The target is a DUF2267 domain-containing protein from Brevundimonas.

Target sequence: MSPQTQPTLTFDTLIARAAEAVDLTPGQVRAALTGALGLLDKHADRGPLADLYAALPGAEHAAGSPEARPRGGGLFGGLMKSAGGVSGAAIADAMGALDGMKRIGVDKDDLKRLLPVAREQVTQATGQDLLGDVIRTVPGVGPMLGG

Starting binder sequence: DKDYKKIIELMREVEKDFRKYLPKSDLEDVEKILKEAKNVDKKDKPFLVLDAFYILYLVAKSLNEKADSKEKKDLKEKAKKYLKRAVEIYKKLN

Predicted structure:
Amino acid sequence: MSPQTQPTLTFDTLIARAAEAVDLTPGQVRAALTGALGLLDKHADRGPLADLYAALPGAEHAAGSPEARPRGGGLFGGLMKSAGGVSGAAIADAMGALDGMKRIGVDKDDLKRLLPVAREQVTQATGQDLLGDVIRTVPGVGPMLGG
Amino acid sequence: DKDYKKIIELMREVEKDFRKYLPKSDLEDVEKILKEAKNVDKKDKPFLVLDAFYILYLVAKSLNEKADSKEKKDLKEKAKKYLKRAVEIYKKLN
């Protein structure tokens, strides 16, 4: 069976393409997407996540790396879990991820540009918005970002 | 929308009550969020709820770094009440 004429999308090529599109370094994009995958791996539904991993080689490995580990614990995590339950836990991890990204020069506006680009790259490669499908399953975060 | 106005007011109240406990760089982030919230585009209004959670995250982080005291305990309770309000507004929007 002949290969397609387009390059196969992998986590590494997604990083490279997204970095150029949003004017961030590949290292910054890798950190952002790895952190996002760790959050999705912890909080998203298994079915959509498995579909994303199958379609995006390298993503599952990145999601399991120490760099991906969610950091939404501490006082905020406790308060959010108390106030928001399952949705609160996911929101807490998202806030910790945002804070972590600021330390490497990736702000909220950068992430607002990065998310649609990453979703579009996956959609173009697969014919489906697999990343969006995963995001929409995340409690609390999905309704805010899944649209 | 009425619920987005409530979340902006919540963020202003949190800034007023907690600004003196925030490191300079975090306070600058909060001030930028509040300034931009006044004229947020329609497509960006859903991010206002995330902004509120982020401000409360920064507050909680600052409080977590304080030595245990009666003041810290009182501030934690106040932050928890704001967080419950933010969650209730979030639930109405979603």

All structures and binding effects described here were computed, not measured.

## Round 1

Predicted binding strength for V49M+D51Y+L56Y+Y57F was far lower than for the incumbent, here the starting design. In binder helix 3, V49 had rested against target M144, D51 had formed a salt bridge with target K108, and L56 had grazed target F76. Binder Y57 had lain across target F76, M95, G96 and D99, hydrogen-bonding to the last. The replacements removed a carboxylate and a hydroxyl and added bulk, but the variant could not be placed reliably on the target, so the cause stayed unclear.

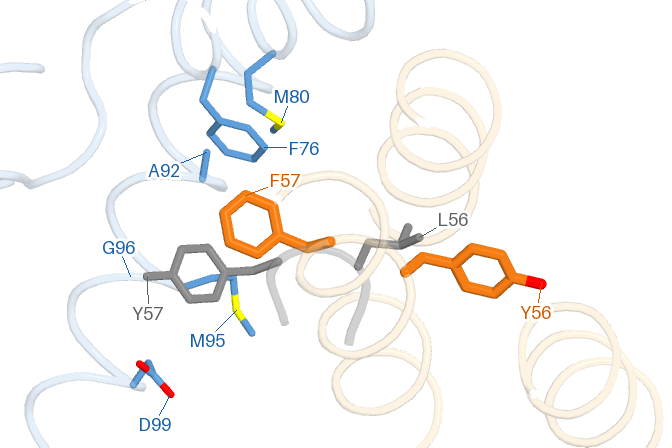
Y57F+L56Y near target F76, M95 and D99, with old side chains in gray, new ones in orange and target residues in blue. Dashes in these pictures mark polar contacts in a single prediction; only those that persist from model to model count as bonds in the text.

## Round 2

D44E+K76I+L83I gave a tighter predicted binder and became the incumbent. In a binder loop, E44 kept the salt bridge to target K112. In helix 4, I76 met target L75 as lysine had, while I83 held target F76 and L79 but lost M80. A wholly nonpolar neighbor may have suited L75 better, although no added contact accounted for the gain.

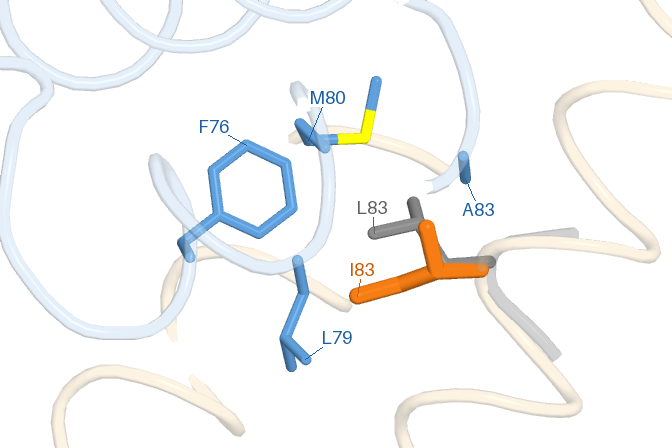
L83I beside target F76, L79 and M80.

## Round 3

The L56I+L58F+L63Y variant, set against the incumbent, was a weaker binder in the model. On binder helix 3, I56 and Y63 turned glancing contacts with target F76 and L75 into fuller ones, and position 58 went from brushing target D99 to brushing K102. However, binder Y54 lost its packing against target D99, and binder N64 against target L75. The new side chains may have disturbed their neighbors.

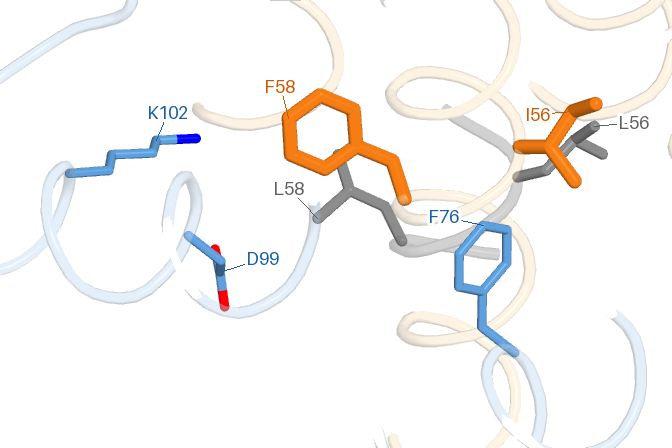
L56I+L58F with target F76, D99 and K102.

## Round 4

Next came D29I+L56S+A60Q+Y90T, which was predicted to worsen binding. In binder helix 2, I29 gave up the salt bridge to target K102. In helix 4, T90 lost the tyrosine's hydrogen bond to the target G140 backbone and scarcely reached M144. Binder Q60 kept alanine's partners, target L75 and F76, and position 56 stayed marginal, so the losses at 29 and 90 were the likelier causes.

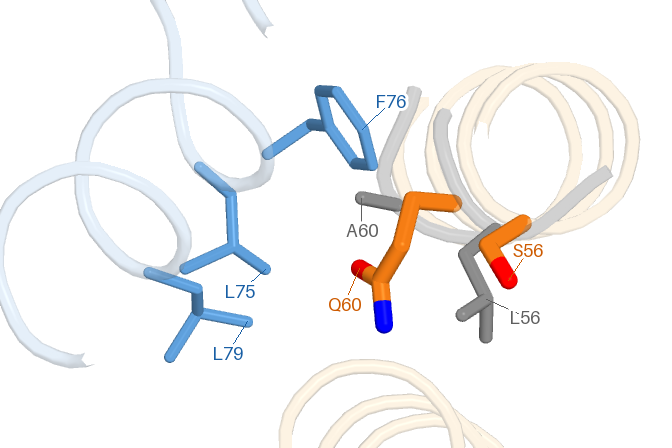
A60Q+L56S near target L75, F76 and L79.

## Round 5

Computed binding strength for L50V+F53I+I76L+K84E was lower than for the incumbent. Each replaced residue kept its target partners: V50 had M144, I53 had M80, I91 and M95, L76 had L75, and E84 still grazed A83. Elsewhere, binder V49 and A60 lost target M144 and L75, respectively, while binder Y90 gained target I91. Smaller side chains at 50 and 53 perhaps filled this methionine-rich surface less completely.

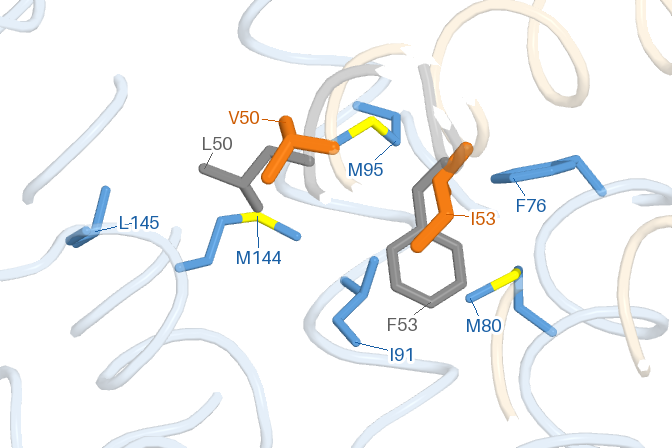
F53I+L50V with target M80, I91, M95 and M144.

## Round 6

D51G+F53H+Y54F+Y57W yielded a far looser predicted binder than the incumbent. Binder G51 lost the salt bridge to target K108, and W57 kept its packing but lost the hydrogen bond to target D99. H53 put a polar ring among nonpolar target F76, M80, I91 and M95, while F54 kept the tyrosine's partners. Binder E44 and Y90 also lost their polar links to the target. Those losses and the cost of burying histidine could have added up.

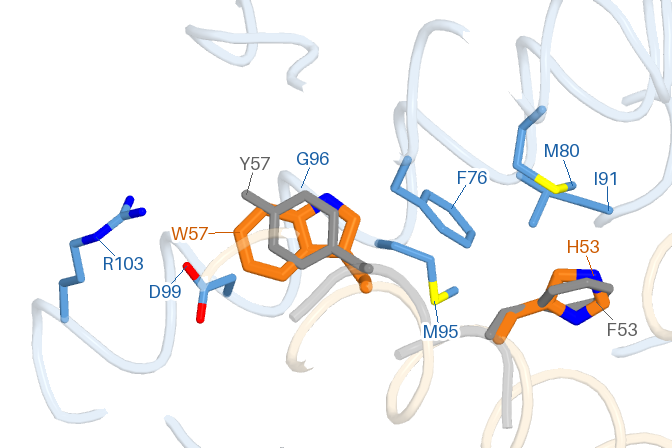
Y57W+F53H among target F76, M80, M95 and D99.

## Round 7

Compared with the incumbent, P46N+F47W+D51N+N64E was modelled as a stronger binder, and it was carried forward. At the start of binder helix 3, where proline had made no lasting contact, N46 hydrogen-bonded to the target P143 backbone. At the far end, E64 added a hydrogen bond to the target L75 backbone and packing against G74. W47 lay against target K108 and K112, where phenylalanine had met K112 and L145; a broad indole ring suits lysine side chains. Together these gains apparently outweighed N51's loss of the salt bridge to target K108.

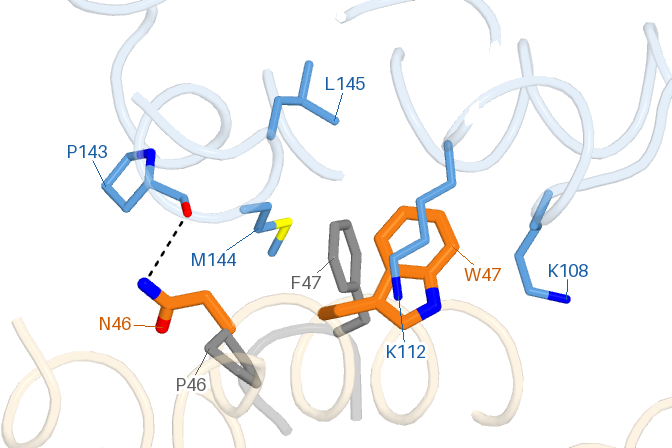
F47W+P46N beside target K108, K112 and P143.

## Round 8

N51R+L56I+Y57F followed, and it reduced computed binding. Binder R51 gained a salt bridge to target D109 but brought its positive charge near target K112. I56 pressed closer to target F76, and F57 kept the ring contacts while losing the hydrogen bond to target D99. Binder W47 also exchanged target K108 for L145. Charge repulsion and the missing hydroxyl were both plausible costs.

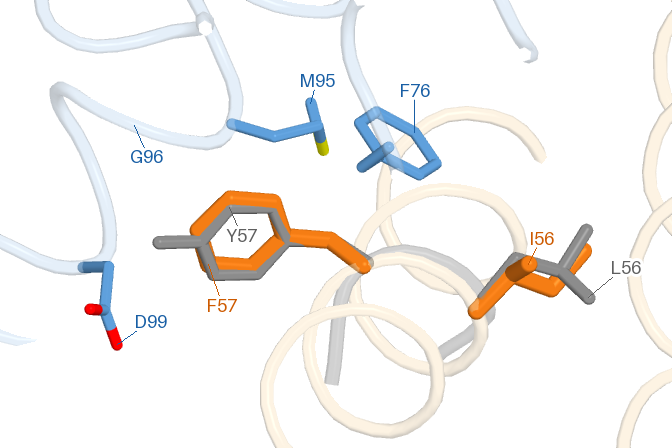
Y57F+L56I with target F76, M95, G96 and D99.

## Round 9

Predicted binding strength for R12E+K80G+V87L+Y90L was higher than for the incumbent, which it replaced. Position 12, in binder helix 1, stayed off the interface. In helix 4, G80 lost target L79, L87 kept target A83, and L90 held target G140 and M144 without the tyrosine's hydrogen bond or I91 contact. These changes did not explain the gain. Helix 3 may have seated better, since binder N46 gained target M144 and both W47 and L50 gained target L145, though L50 left target L98.

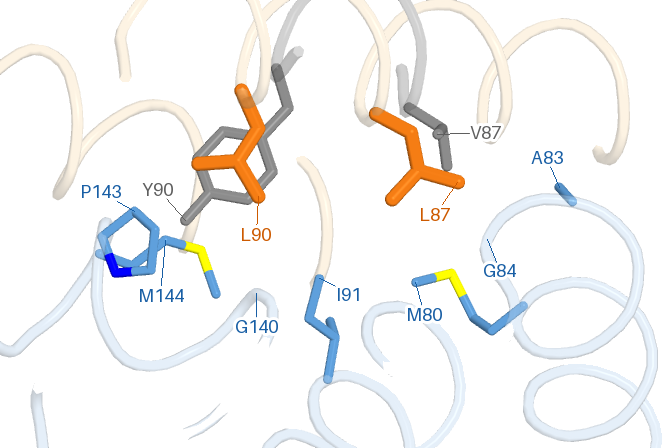
Y90L+V87L near target A83, G140 and M144.

## Round 10

With N51D+L56F+L63Y+L87M, the binder was predicted to be far looser than the incumbent. Yet binder D51 restored the salt bridge to target K108, F56 engaged target F76, and M87 extended from target A83 to G84 and I91. Y63 only skimmed target L75. Binder Y54 lost target K108, but the contacts hardly explained so large a drop.

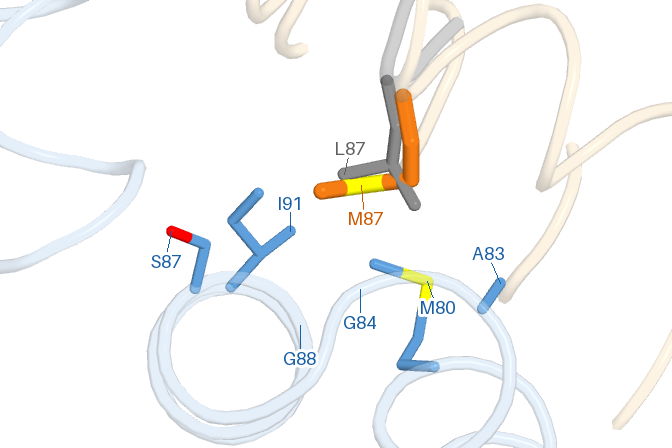
L87M beside target A83, G84 and I91.

## Round 11

The E28K+V40I+K45I+D74K variant was about equivalent to the incumbent in predicted binding and was not kept. None of these binder positions held a lasting target contact before or after, although binder L90 lost target M144. Even two charge reversals seemed tolerable, probably because they lay outside the interface.

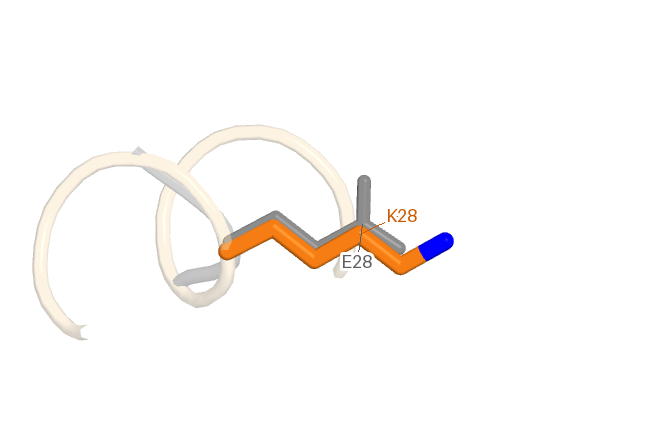
E28K, with no target residue near enough to draw.

## Round 12

V49L+L50E+N51K+Y54F worsened modelled binding. Binder L50 had nestled against target M95, M144 and L145, whereas E50 made only faint contacts, as might be expected of a charge facing a nonpolar patch. K51 sat near the like charge of target K108, another probable penalty. F54 kept target M95 and L98 but traded K108 for D99, and position 49 remained peripheral.

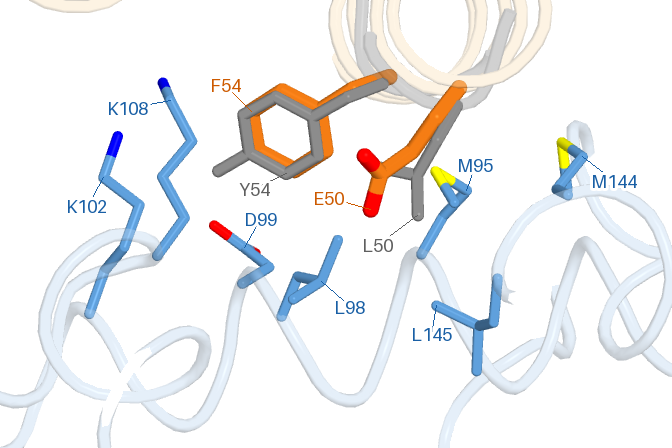
Y54F+L50E with target M95, L98, M144 and L145.

## Round 13

Expected binding strength for E44Q+N46I+Y54L+I83R was far below the incumbent's. The replacements removed the charge that paired with target K112, the amide at the target P143 backbone, and the ring against target M95, L98 and K108. They also put arginine where binder I83 had met nonpolar target F76, L79 and M80. Any of these could have hurt, and no dependable model of the complex emerged to distinguish them.

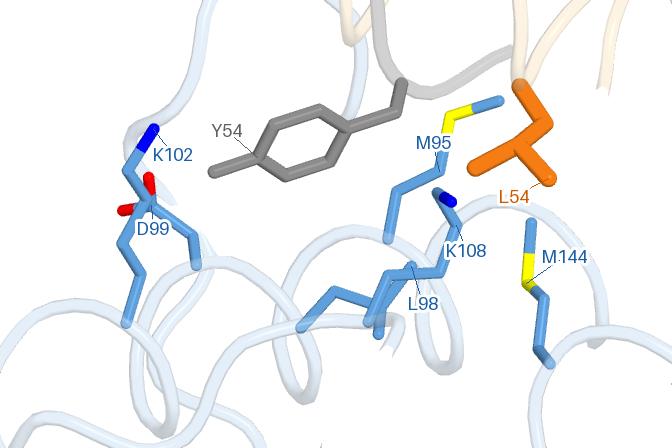
Y54L near target M95, L98 and K108.

## Round 14

W47Y+F53L+K84F produced a much looser predicted binder than the incumbent. Binder F53 had spanned target M80, I91, M95 and M144, but L53 reached only M80. Y47 kept target K112 and hydrogen-bonded to D109, yet lost K108 and L145, while F84 met target A83 as lysine had. Binder N46 also lost its hydrogen bond. Shrinking the two aromatic side chains probably left too little surface covered.

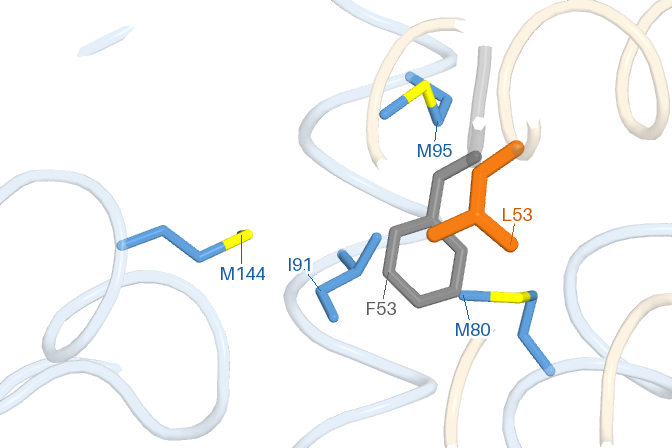
F53L with target M80, I91, M95 and M144.

## Round 15

Set against the incumbent, L50R+E64R+L87N was computed to be a far weaker binder. Binder R50 kept target M144 but lost M95 and L145, R64 lost the hydrogen bond to the target L75 backbone, and N87 merely brushed target A83 and its neighbors. Binder E44 and W47 also lost their hold on the target lysines. As in round 12, a charge at 50 seemed poorly matched to its nonpolar surroundings.

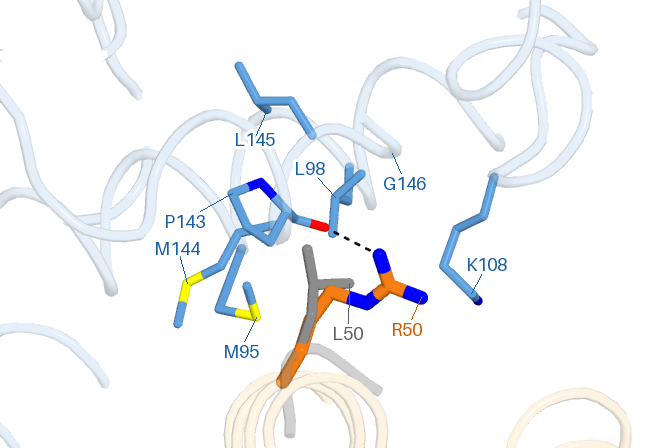
L50R among target M95, M144 and L145.

## Round 16

Then came L50Y+F53I+Y57R, which sharply lowered predicted binding. Binder Y50 hydrogen-bonded to the target G140 backbone but left L145, and I53 traded target M144 for F76. R57 formed a salt bridge with target D99 and lost G96. Binder N46 lost both its hydrogen bond and its packing. The new polar links apparently could not make up for these losses and the missing rings at 53 and 57.

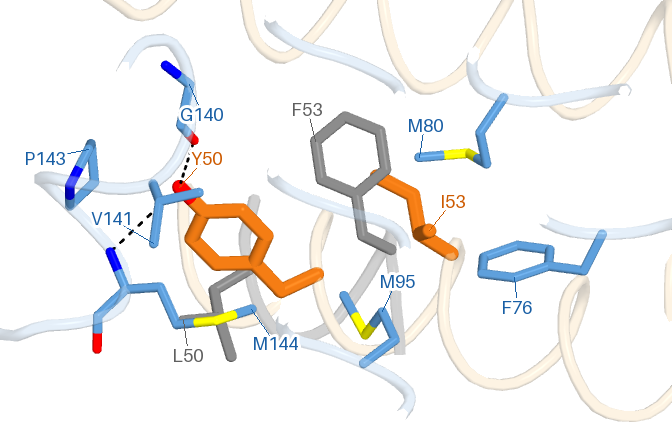
L50Y+F53I near target F76, M95, G140 and M144.

## Round 17

Modelled binding strength for L56V+L87Y+L90A was lower than for the incumbent. Binder Y87 spread from target A83 onto M80, G84, S87 and I91, but A90 no longer reached target G140 or M144. V56 remained marginal at target F76. Binder W47 and L50 lost target L145 and M144, respectively, suggesting that coverage there mattered more than extra contact at 87.

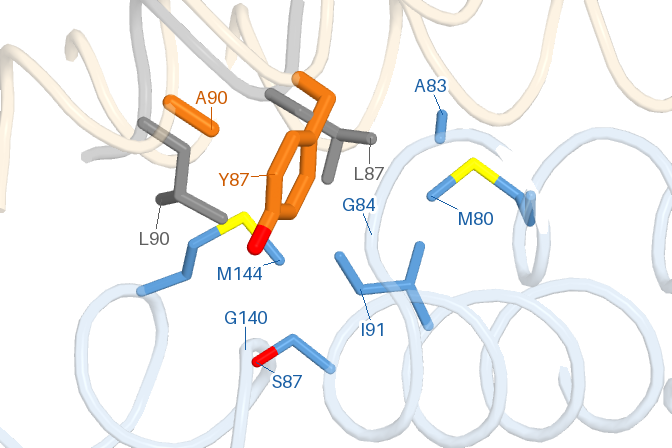
L87Y+L90A with target A83, I91, G140 and M144.

## Round 18

The binder carrying W47Q+E64K+N94I was predicted to be looser than the incumbent. Binder Q47 only grazed target K112, where tryptophan had covered K108, K112 and L145. K64 still met target L75 but without the hydrogen bond, and terminal I94 kept target P143. The lost ring and hydrogen bond were the likeliest costs, along with reduced packing at binder L50, Y54 and L90.

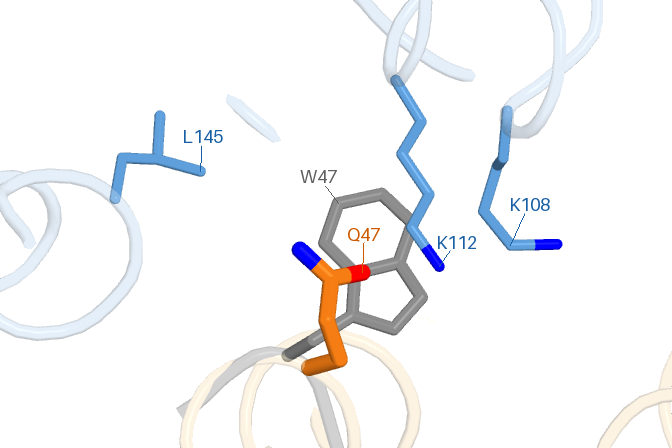
W47Q beside target K108, K112 and L145.

## What the predictions favor

The best design came from round 9 and was predicted to bind far better than the start, with a confidently modelled interface. It carried R12E+D44E+P46N+F47W+D51N+N64E+K76I+K80G+L83I+V87L+Y90L.

Final sequence: DKDYKKIIELMEEVEKDFRKYLPKSDLEDVEKILKEAKNVDKKEKNWLVLNAFYILYLVAKSLEEKADSKEKKDLIEKAGKYIKRALEILKKLN

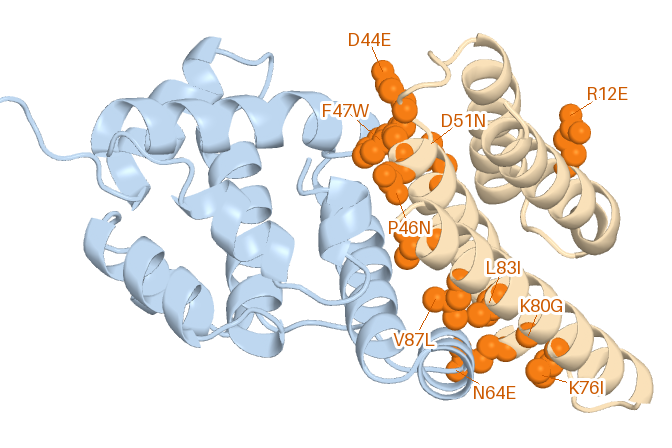
The final complex, with the target in pale blue, the binder in pale orange and side chains that differ from the start as orange spheres.

Every replacement was tested alongside others, so preferences at single positions are inferences. The predictions favored a nonpolar, largely aromatic face on binder helix 3: L50, F53, Y54 and Y57 over the target surface around F76, M80, M95 and M144, with Y57 hydrogen-bonded to target D99. At its edges they favored a large ring at binder 47 against target K108 and K112, and side chains that bond to the target backbone, as N46 and E64 did. Binder helix 4 supplied medium aliphatic residues at 76, 83, 87 and 90. Binder D29, K32, E44 and K61 paired with target K102, D109, K112 and D99, respectively.

The predictions disfavored designs with a charge at binder 50 or 83, a positive charge at 51 or 64, a smaller side chain at 47 or 53, or a very short one at 90. Every variant that replaced binder Y54, L56 or Y57 also fell behind. Extra contacts at 56, 63 or 87 were no sign of better predicted binding, and keeping the central helix 3 residues intact appeared to matter more.